The target is an mRNA interferase.

Target sequence: MPKYRRGDIWLTNLDPVVGSEQGKTRPVVIIQNDVANEYSPVVIVAAITTAGGPKEYPTEVRVQAQEGGLKRDSVILLNQIRTIDKRRLIEHWGELTSQTMEKVDEALKISLGLVPI

Starting binder sequence: EEPEYVTVTITAKNGNEVTVTFPADNFDFGPVVELDGKKYEIVADERYGKLEVYVANAKTGREVDASDFDSLRVALNGDPDKTVSVSVYSNR

Backbone model:
Amino acid sequence: MPKYRRGDIWLTNLDPVVGSEQGKTRPVVIIQNDVANEYSPVVIVAAITTAGGPKEYPTEVRVQAQEGGLKRDSVILLNQIRTIDKRRLIEHWGELTSQTMEKVDEALKISLGLVPI
Amino acid sequence: EEPEYVTVTITAKNGNEVTVTFPADNFDFGPVVELDGKKYEIVADERYGKLEVYVANAKTGREVDASDFDSLRVALNGDPDKTVSVSVYSNR
């Protein structure tokens, strides 16, 4: 089975970081296309943090606990995307649903300026 | 540089109380406490470099409503005068 797929959740070491970058060991979601996931030494990921409050931002996607192996209600931060070496990936937790990945796709377009807000 | 730790005290509406101290630097780590027969997970995480503290139902991993408690007190590195963001929200 392919080891890395778009929508997979991995516990990942994001340190070191600077300033407001999301660091520490935390879950991420792979947002890189699956051709690159197979053949590249790197992956492109978005950081995930625990959900905090009712506010919704267009570059964030909320995910309920249990989806993708997430232990807590969480938020995917599509303004905290990074290209990382696959060696930073520690443990595969699961995968997001296609419905959640549709929301991720839209948040990515907004974050990257590909569509108007 | 000192490791950060958080002390959280939850006071139930009947006056029963539980206190826990834990390091606040890892998304997949949080202590589980029991109060009045229910188990709660206390979570500390960073969002844009800022420490936030949440309470979740330990069975489901979902955030719990602050109205379930009389009070929630948080201290950073044992100092209650240092302010961190504290958020307790209901989820479904």
């Amino acid at each position: 089975m392919p080891k890395y797929r778009r929508g997979d959740i991995w516990l990942t070491n994001l340190d070191p970081v600077v300033g407001s970058e999301q660091g520490k060991t935390r879950p991420v979601v792979i947002i890189q296309n699956d051709v690159a996931n197979e053949y590249s030494p790197v992956v492109i990921v978005a950081a995930i943090t625990t959900a905090g409050g009712p506010k919704e931002y267009p570059t964030e996607v909320r995910v309920q606990a249990q989806e993708g192996g997430l232990k807590r209600d969480s938020v995917i931060l599509l303004n905290q995307i990074r290209t990382i070496d696959k060696r930073r990936l520690i443990e595969h937790w699961g995968e997001l649903t296609s419905q959640t990945m549709e929301k991720v796709d839209e948040a990515l377009k907004i974050s990257l300026g590909l569509v108007p807000i | 540089e000192e490791p950060e730790y958080v002390t959280v005290t939850i006071t139930a509406k009947n006056g029963n109380e539980v206190t826990v101290t834990f390091p606040a630097d890892n998304f997949d780590f949080g202590p589980v406490v029991e109060l009045d027969g229910k188990k709660y997970e206390i979570v500390a995480d960073e969002r844009y470099g800022k420490l936030e503290v949440y309470v979740a139902n330990a069975k489901t991993g979902r955030e719990v409503d602050a109205s379930d408690f009389d009070s929630l007190r948080v201290a950073l590195n044992g100092d209650p005068d240092k302010t961190v963001s504290v958020s307790v929200y209901s989820n479904r």

All structures and effects described here are computed predictions for the binding interface, not measurements.

## Design 1

True or false: the Asp25→Val/Val43→Gly/Asp45→Ile binder is predicted to bind less tightly than the starting sequence. True, and it cannot be placed confidently on the target. In the parent, Asp25 touches the target's Lys24 and Val43 rests on its Thr50 and Arg72. Asp45 pairs with target Arg26 and hydrogen-bonds to Thr49 and Thr50, which isoleucine's side chain cannot do, though any of the three mutations could be responsible.

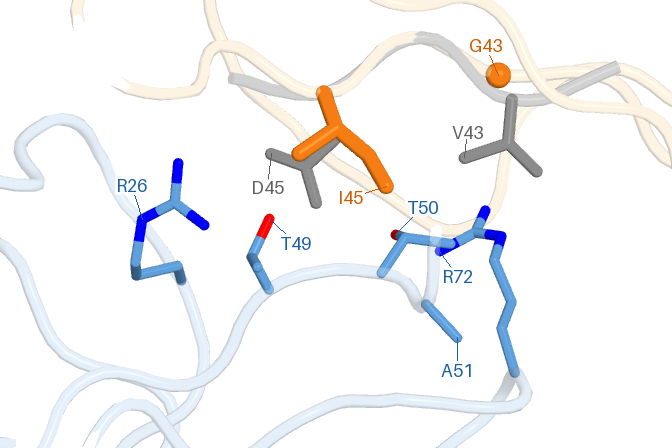
Asp45→Ile/Val43→Gly laid onto the parent's pose near target Arg26, Thr50 and Arg72, with old side chains gray, new ones orange and target residues blue. In every panel, a dashed line is a polar contact in that particular model; the text goes by what most predictions agree on, which may be fewer bonds.

## Design 2

Can you order Val43→Gln without worrying about losing binding? No, predicted binding drops, and the pose is uncertain. Valine, on the binder's fourth strand, nestles against target Thr50 and Arg72, a spot that may not suit a longer, polar side chain.

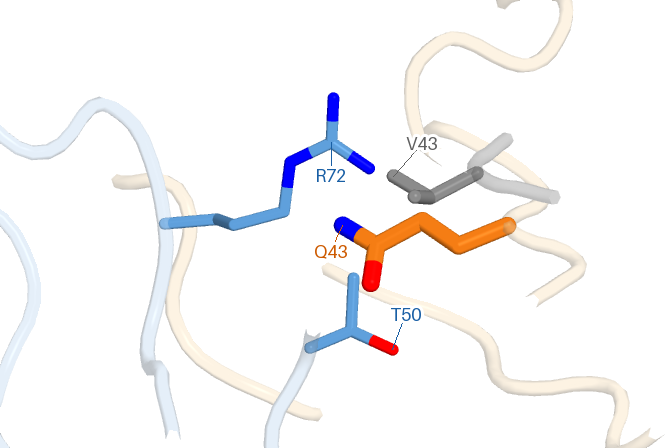
Val43→Gln beside target Thr50 and Arg72.

## Design 3

What is the expected effect of Arg47→Leu/Tyr54→Asn/Arg62→Asn? Weaker binding, with no reliable pose. The binder's Arg47 and Arg62 form salt bridges with target Glu60 and Asp73 respectively, while Tyr54 lies on target Thr50 and Gly52. Removing both charges is a plausible cause, but the three effects cannot be separated.

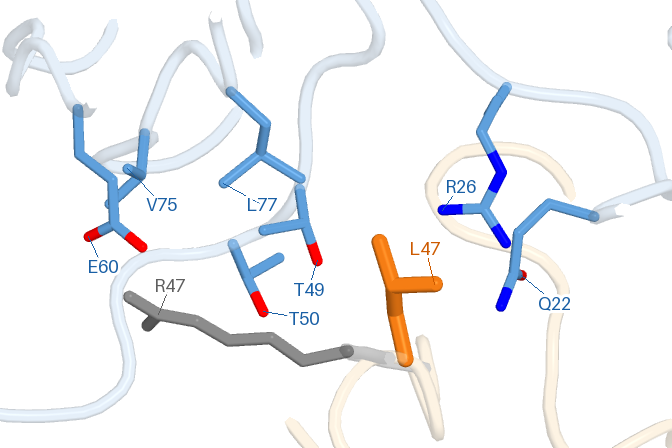
Arg47→Leu near target Thr49 and Glu60.

## Design 4

True or false: Glu63→Trp loosens predicted binding. False; the model has it binding far more tightly. Glutamate at this loop position touches only the target's Ala51. Tryptophan contacts target Thr50, Gly52, Arg62, Asp73, Ser74 and Val75, hydrogen-bonds to the Thr50 backbone, and bonds through its own backbone to Asp73. Its broad ring probably fills space that glutamate leaves empty. This design becomes the parent sequence.

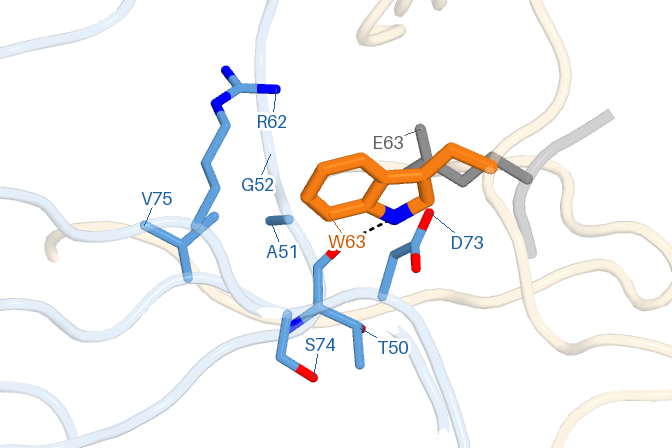
Glu63→Trp among target Thr50, Gly52, Arg62, Asp73, Ser74 and Val75.

## Design 5

Is Glu46→Lys/Tyr48→Gln/Tyr54→Gln safe to order? Yes, predicted binding improves, and all three mutations carry forward. Position 46 trades a salt bridge with target Lys24 for a hydrogen bond to the target's Gly19 backbone, keeping its own backbone bonds to Gln22 and Thr49. Position 48 leaves target Asn79 and Gln80 for Tyr57 while still bonding to Glu60. Position 54 moves from the target's Ala51–Gly53 stretch to Thr50. These exchanges do not clearly explain the gain.

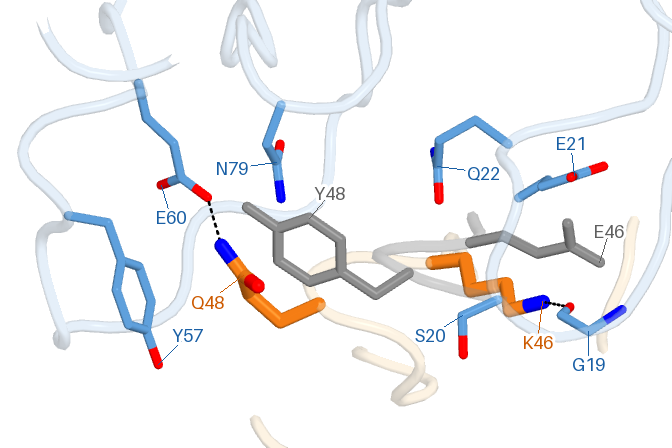
Tyr48→Gln/Glu46→Lys near target Gly19, Gln22, Tyr57, Glu60 and Asn79.

## Design 6

In short, what should Gly61→Ala do to binding? It is expected to diminish it greatly. This loop glycine makes a backbone-to-backbone hydrogen bond with target Asp73, whereas alanine loses it and only grazes target Lys71 and Arg72. The loop may need a shape or a close approach that even a methyl group hinders.

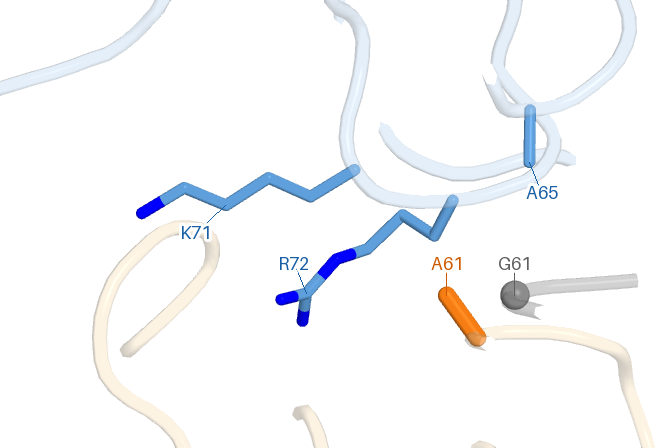
Gly61→Ala near target Lys71 and Arg72.

## Design 7

True or false: Glu41→Ser/Gln54→Arg/Ala56→Val is modelled to bind less tightly than the parent sequence. True, by a wide margin, and no dependable pose emerges. Serine cannot replace Glu41's salt bridge with target Arg72. The other mutations add bulk where Gln54 meets target Thr50 and Ala56 skims Arg72, so crowding may also contribute.

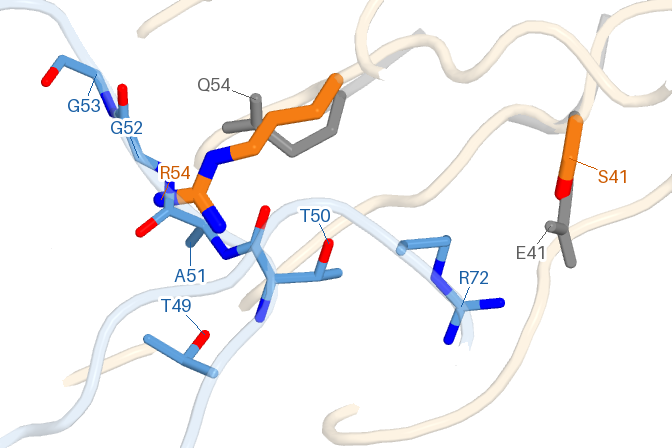
Gln54→Arg/Glu41→Ser laid onto the parent's pose near target Thr50 and Arg72.

## Design 8

Can you order Glu52→Gln and count on keeping affinity? No, the prediction is a drop. Glu52, on the binder's fifth strand, accepts hydrogen bonds from the backbone of target Gly52 and Gly53. Glutamine keeps only the first, and binder residues 45 to 47 lose hydrogen bonds too. A carboxylate, with two accepting oxygens, seems to fit this target loop better than an amide.

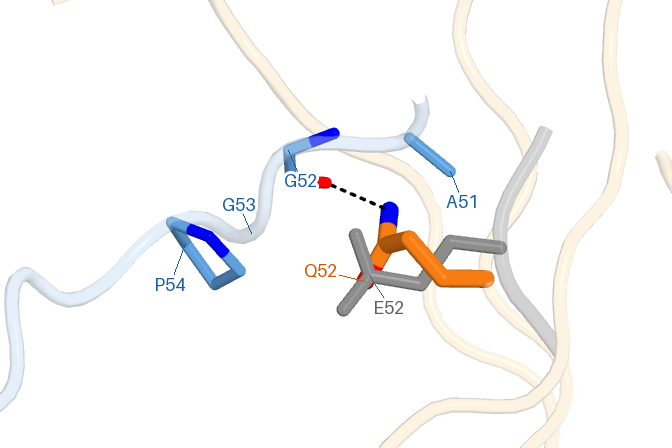
Glu52→Gln beside target Ala51, Gly52 and Gly53.

## Design 9

What would you report as the expected effect of Glu52→Lys? Much weaker binding, with the binder's placement in doubt. Lysine's side chain cannot accept the hydrogen bonds that glutamate takes from target Gly52 and Gly53, which supports the idea that this position needs an acceptor.

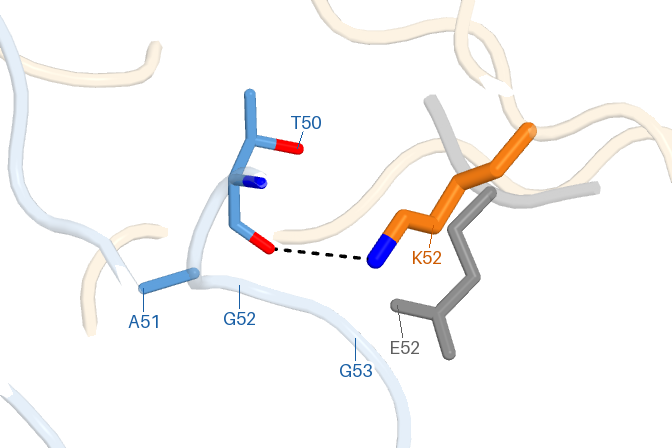
Glu52→Lys near target Ala51, Gly52 and Gly53.

## Design 10

True or false: Val43→Ala/Arg47→Gln/Glu52→Ile lowers predicted affinity. True. Alanine only brushes target Thr50 and Ala51. Arg47 pairs with target Glu60, lies against Tyr57 and bonds to the Gly53 and Lys55 backbone, while glutamine manages just a bond to the Ala51 backbone. Isoleucine touches the same target loop as Glu52 without its hydrogen bonds. Each loss could play a part.

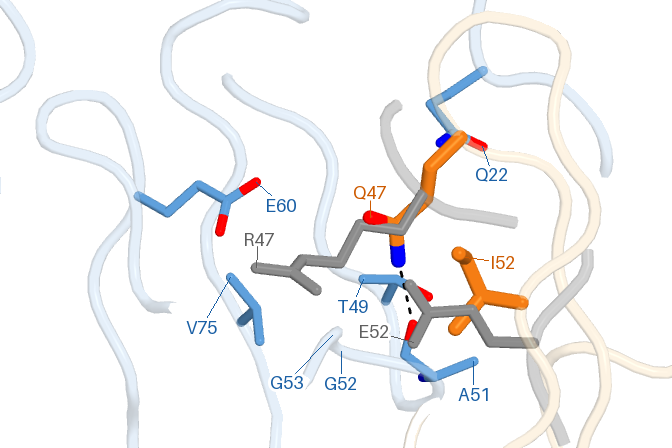
Arg47→Gln/Glu52→Ile near target Ala51, Gly53 and Glu60.

## Design 11

Could you order Asp45→Met without risking binding? No, computed binding falls steeply. Methionine leans on target Thr49 and Ala51 but gives up aspartate's salt bridge with Arg26 and its hydrogen bonds to Thr49 and Thr50. The binder's Asp28 picks up Arg26 instead, and Val43 loses its contacts, suggesting that Asp45 helps hold the binder in register.

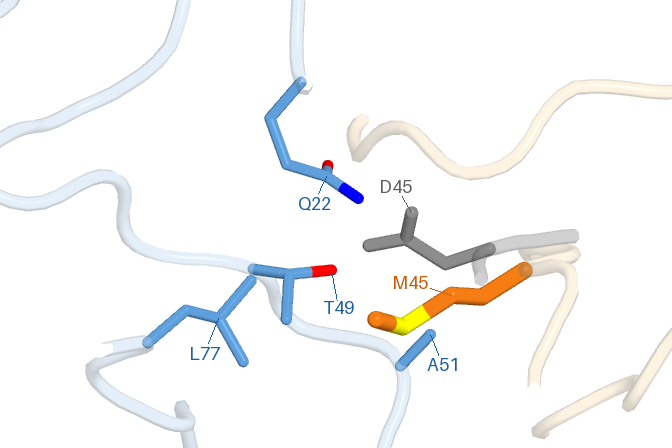
Asp45→Met near target Thr49 and Ala51, with the parent laid onto the new pose.

## Design 12

Briefly, how is Arg62→Tyr expected to affect binding? It should weaken it considerably, and the model finds no convincing pose. The binder's Arg62 lies along target Gln64 and forms a salt bridge with Asp73. Neutral tyrosine cannot supply that pairing, the likely reason for the loss.

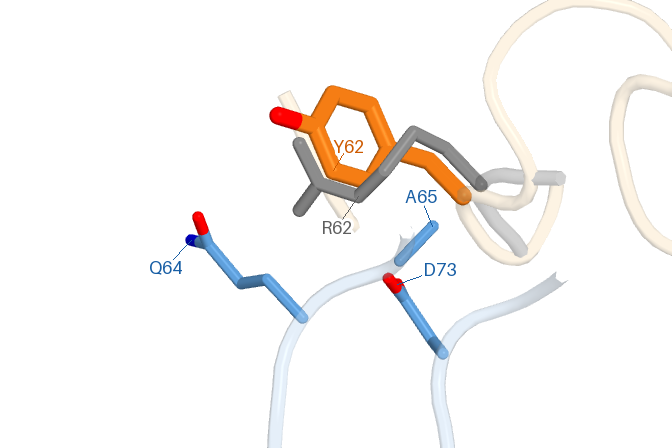
Arg62→Tyr near target Gln64 and Asp73.

## Design 13

True or false: the Asp28→Tyr design is predicted to bind less tightly than its parent. False; it is predicted to bind more tightly and becomes the parent sequence. Aspartate in this loop hardly reaches the target. Tyrosine settles against target Pro27, Thr49, Thr50, Arg72 and Trp93, hydrogen-bonds to Ser74, and takes over the backbone bond to Arg72 from the binder's Phe27. Binder Phe29 now meets target Leu11 and Trp93, so the loop appears to cover this partly hydrophobic patch better.

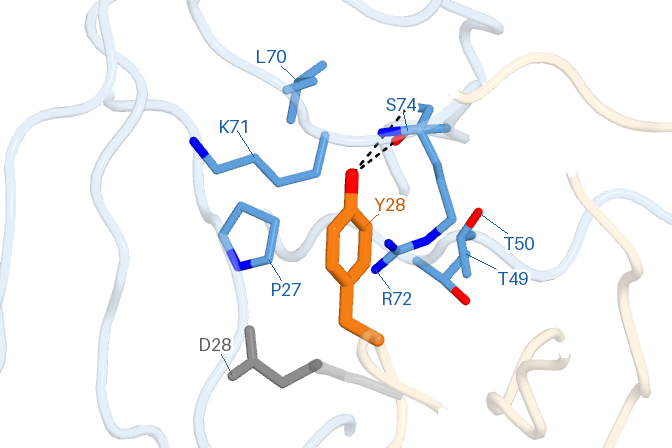
Asp28→Tyr among target Pro27, Thr49, Thr50, Arg72 and Ser74.

## Design 14

Can you order Tyr28→Arg/Gln48→Arg/Arg62→Leu without fear for binding? No, a large loss is predicted, with no trustworthy pose. The design replaces the ring beside target Pro27 and Arg72, the glutamine bonded to target Glu60, and the arginine paired with target Asp73. A positive charge near Arg72 may add repulsion, but no single mutation can be blamed.

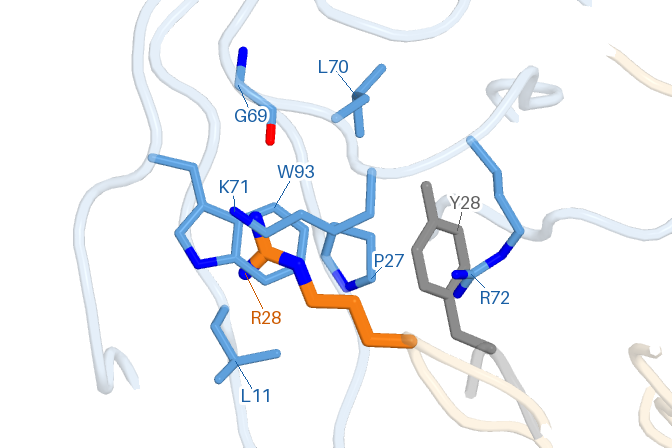
Tyr28→Arg laid onto the parent's pose near target Pro27, Arg72 and Trp93.

## Design 15

What effect should you expect from Glu41→Ala/Lys46→Arg/Ala56→Gly? Far weaker predicted binding, and an unresolved pose. Glu41 and Ala56 both contact target Arg72, so shortening them removes a salt bridge and some packing. Lys46 bonds to target Gln22 and Thr49 through its backbone, which arginine could in principle do too. That makes the losses at Arg72 the likelier, though unproven, cause.

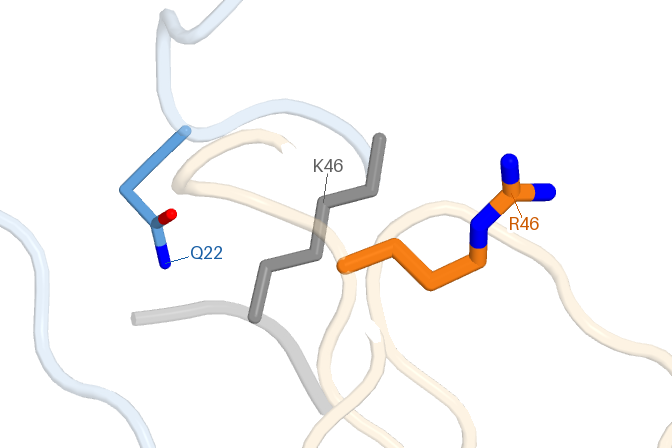
Lys46→Arg laid onto the parent's pose near target Gln22.

## Design 16

True or false: Val43→Leu weakens modelled binding. True, and sharply. Leucine still touches target Thr50 and Arg72, but the binder's Lys46 and Arg47 lose contacts with target Thr49, and Gln54 loses its bond to target Gly52. The larger side chain may nudge the neighboring residues out of place.

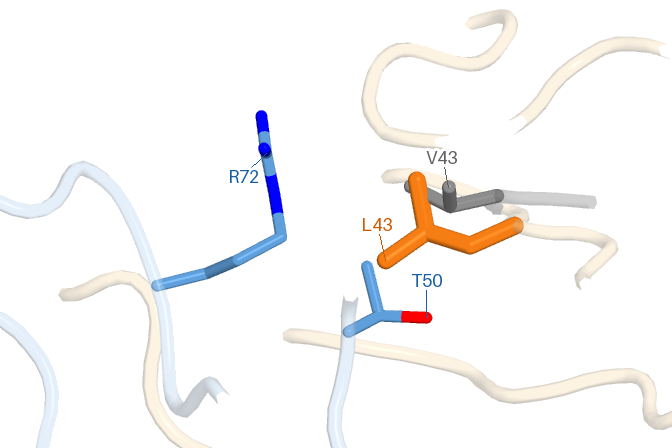
Val43→Leu beside target Thr50 and Arg72.

## What the predictions favor

The best design carries Asp28→Tyr/Glu46→Lys/Tyr48→Gln/Tyr54→Gln/Glu63→Trp. It has a confidently modelled interface and is predicted to bind far better than the start.

Final binder sequence: EEPEYVTVTITAKNGNEVTVTFPADNFYFGPVVELDGKKYEIVADKRQGKLEVQVANAKTGRWVDASDFDSLRVALNGDPDKTVSVSVYSNR

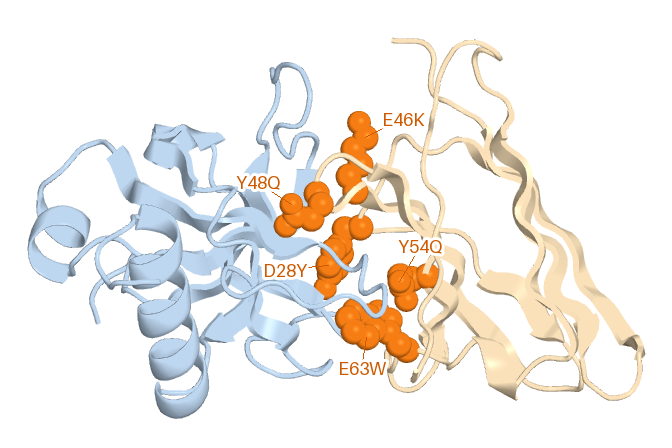
The final complex, with the target pale blue, the binder pale orange and side chains that differ from the start as orange spheres.

The predictions favor aromatic rings that can also hydrogen-bond at two binder loop positions: Trp63 against target Thr50 and Asp73–Val75, and Tyr28 against target Pro27, Arg72 and Trp93. They favor keeping the binder's Asp45 opposite target Arg26, its Arg62 opposite Asp73, and its Glu52 against the target's glycine-rich loop. Glu41 facing target Arg72 and Arg47 facing target Glu60 also look useful, though both were changed only alongside other residues.

The models argue against removing or reversing those charges, adding a side chain to the binder's Gly61, or enlarging its Val43. On this target, extra bulk is predicted to pay off where a side chain makes little contact and has room to reach further.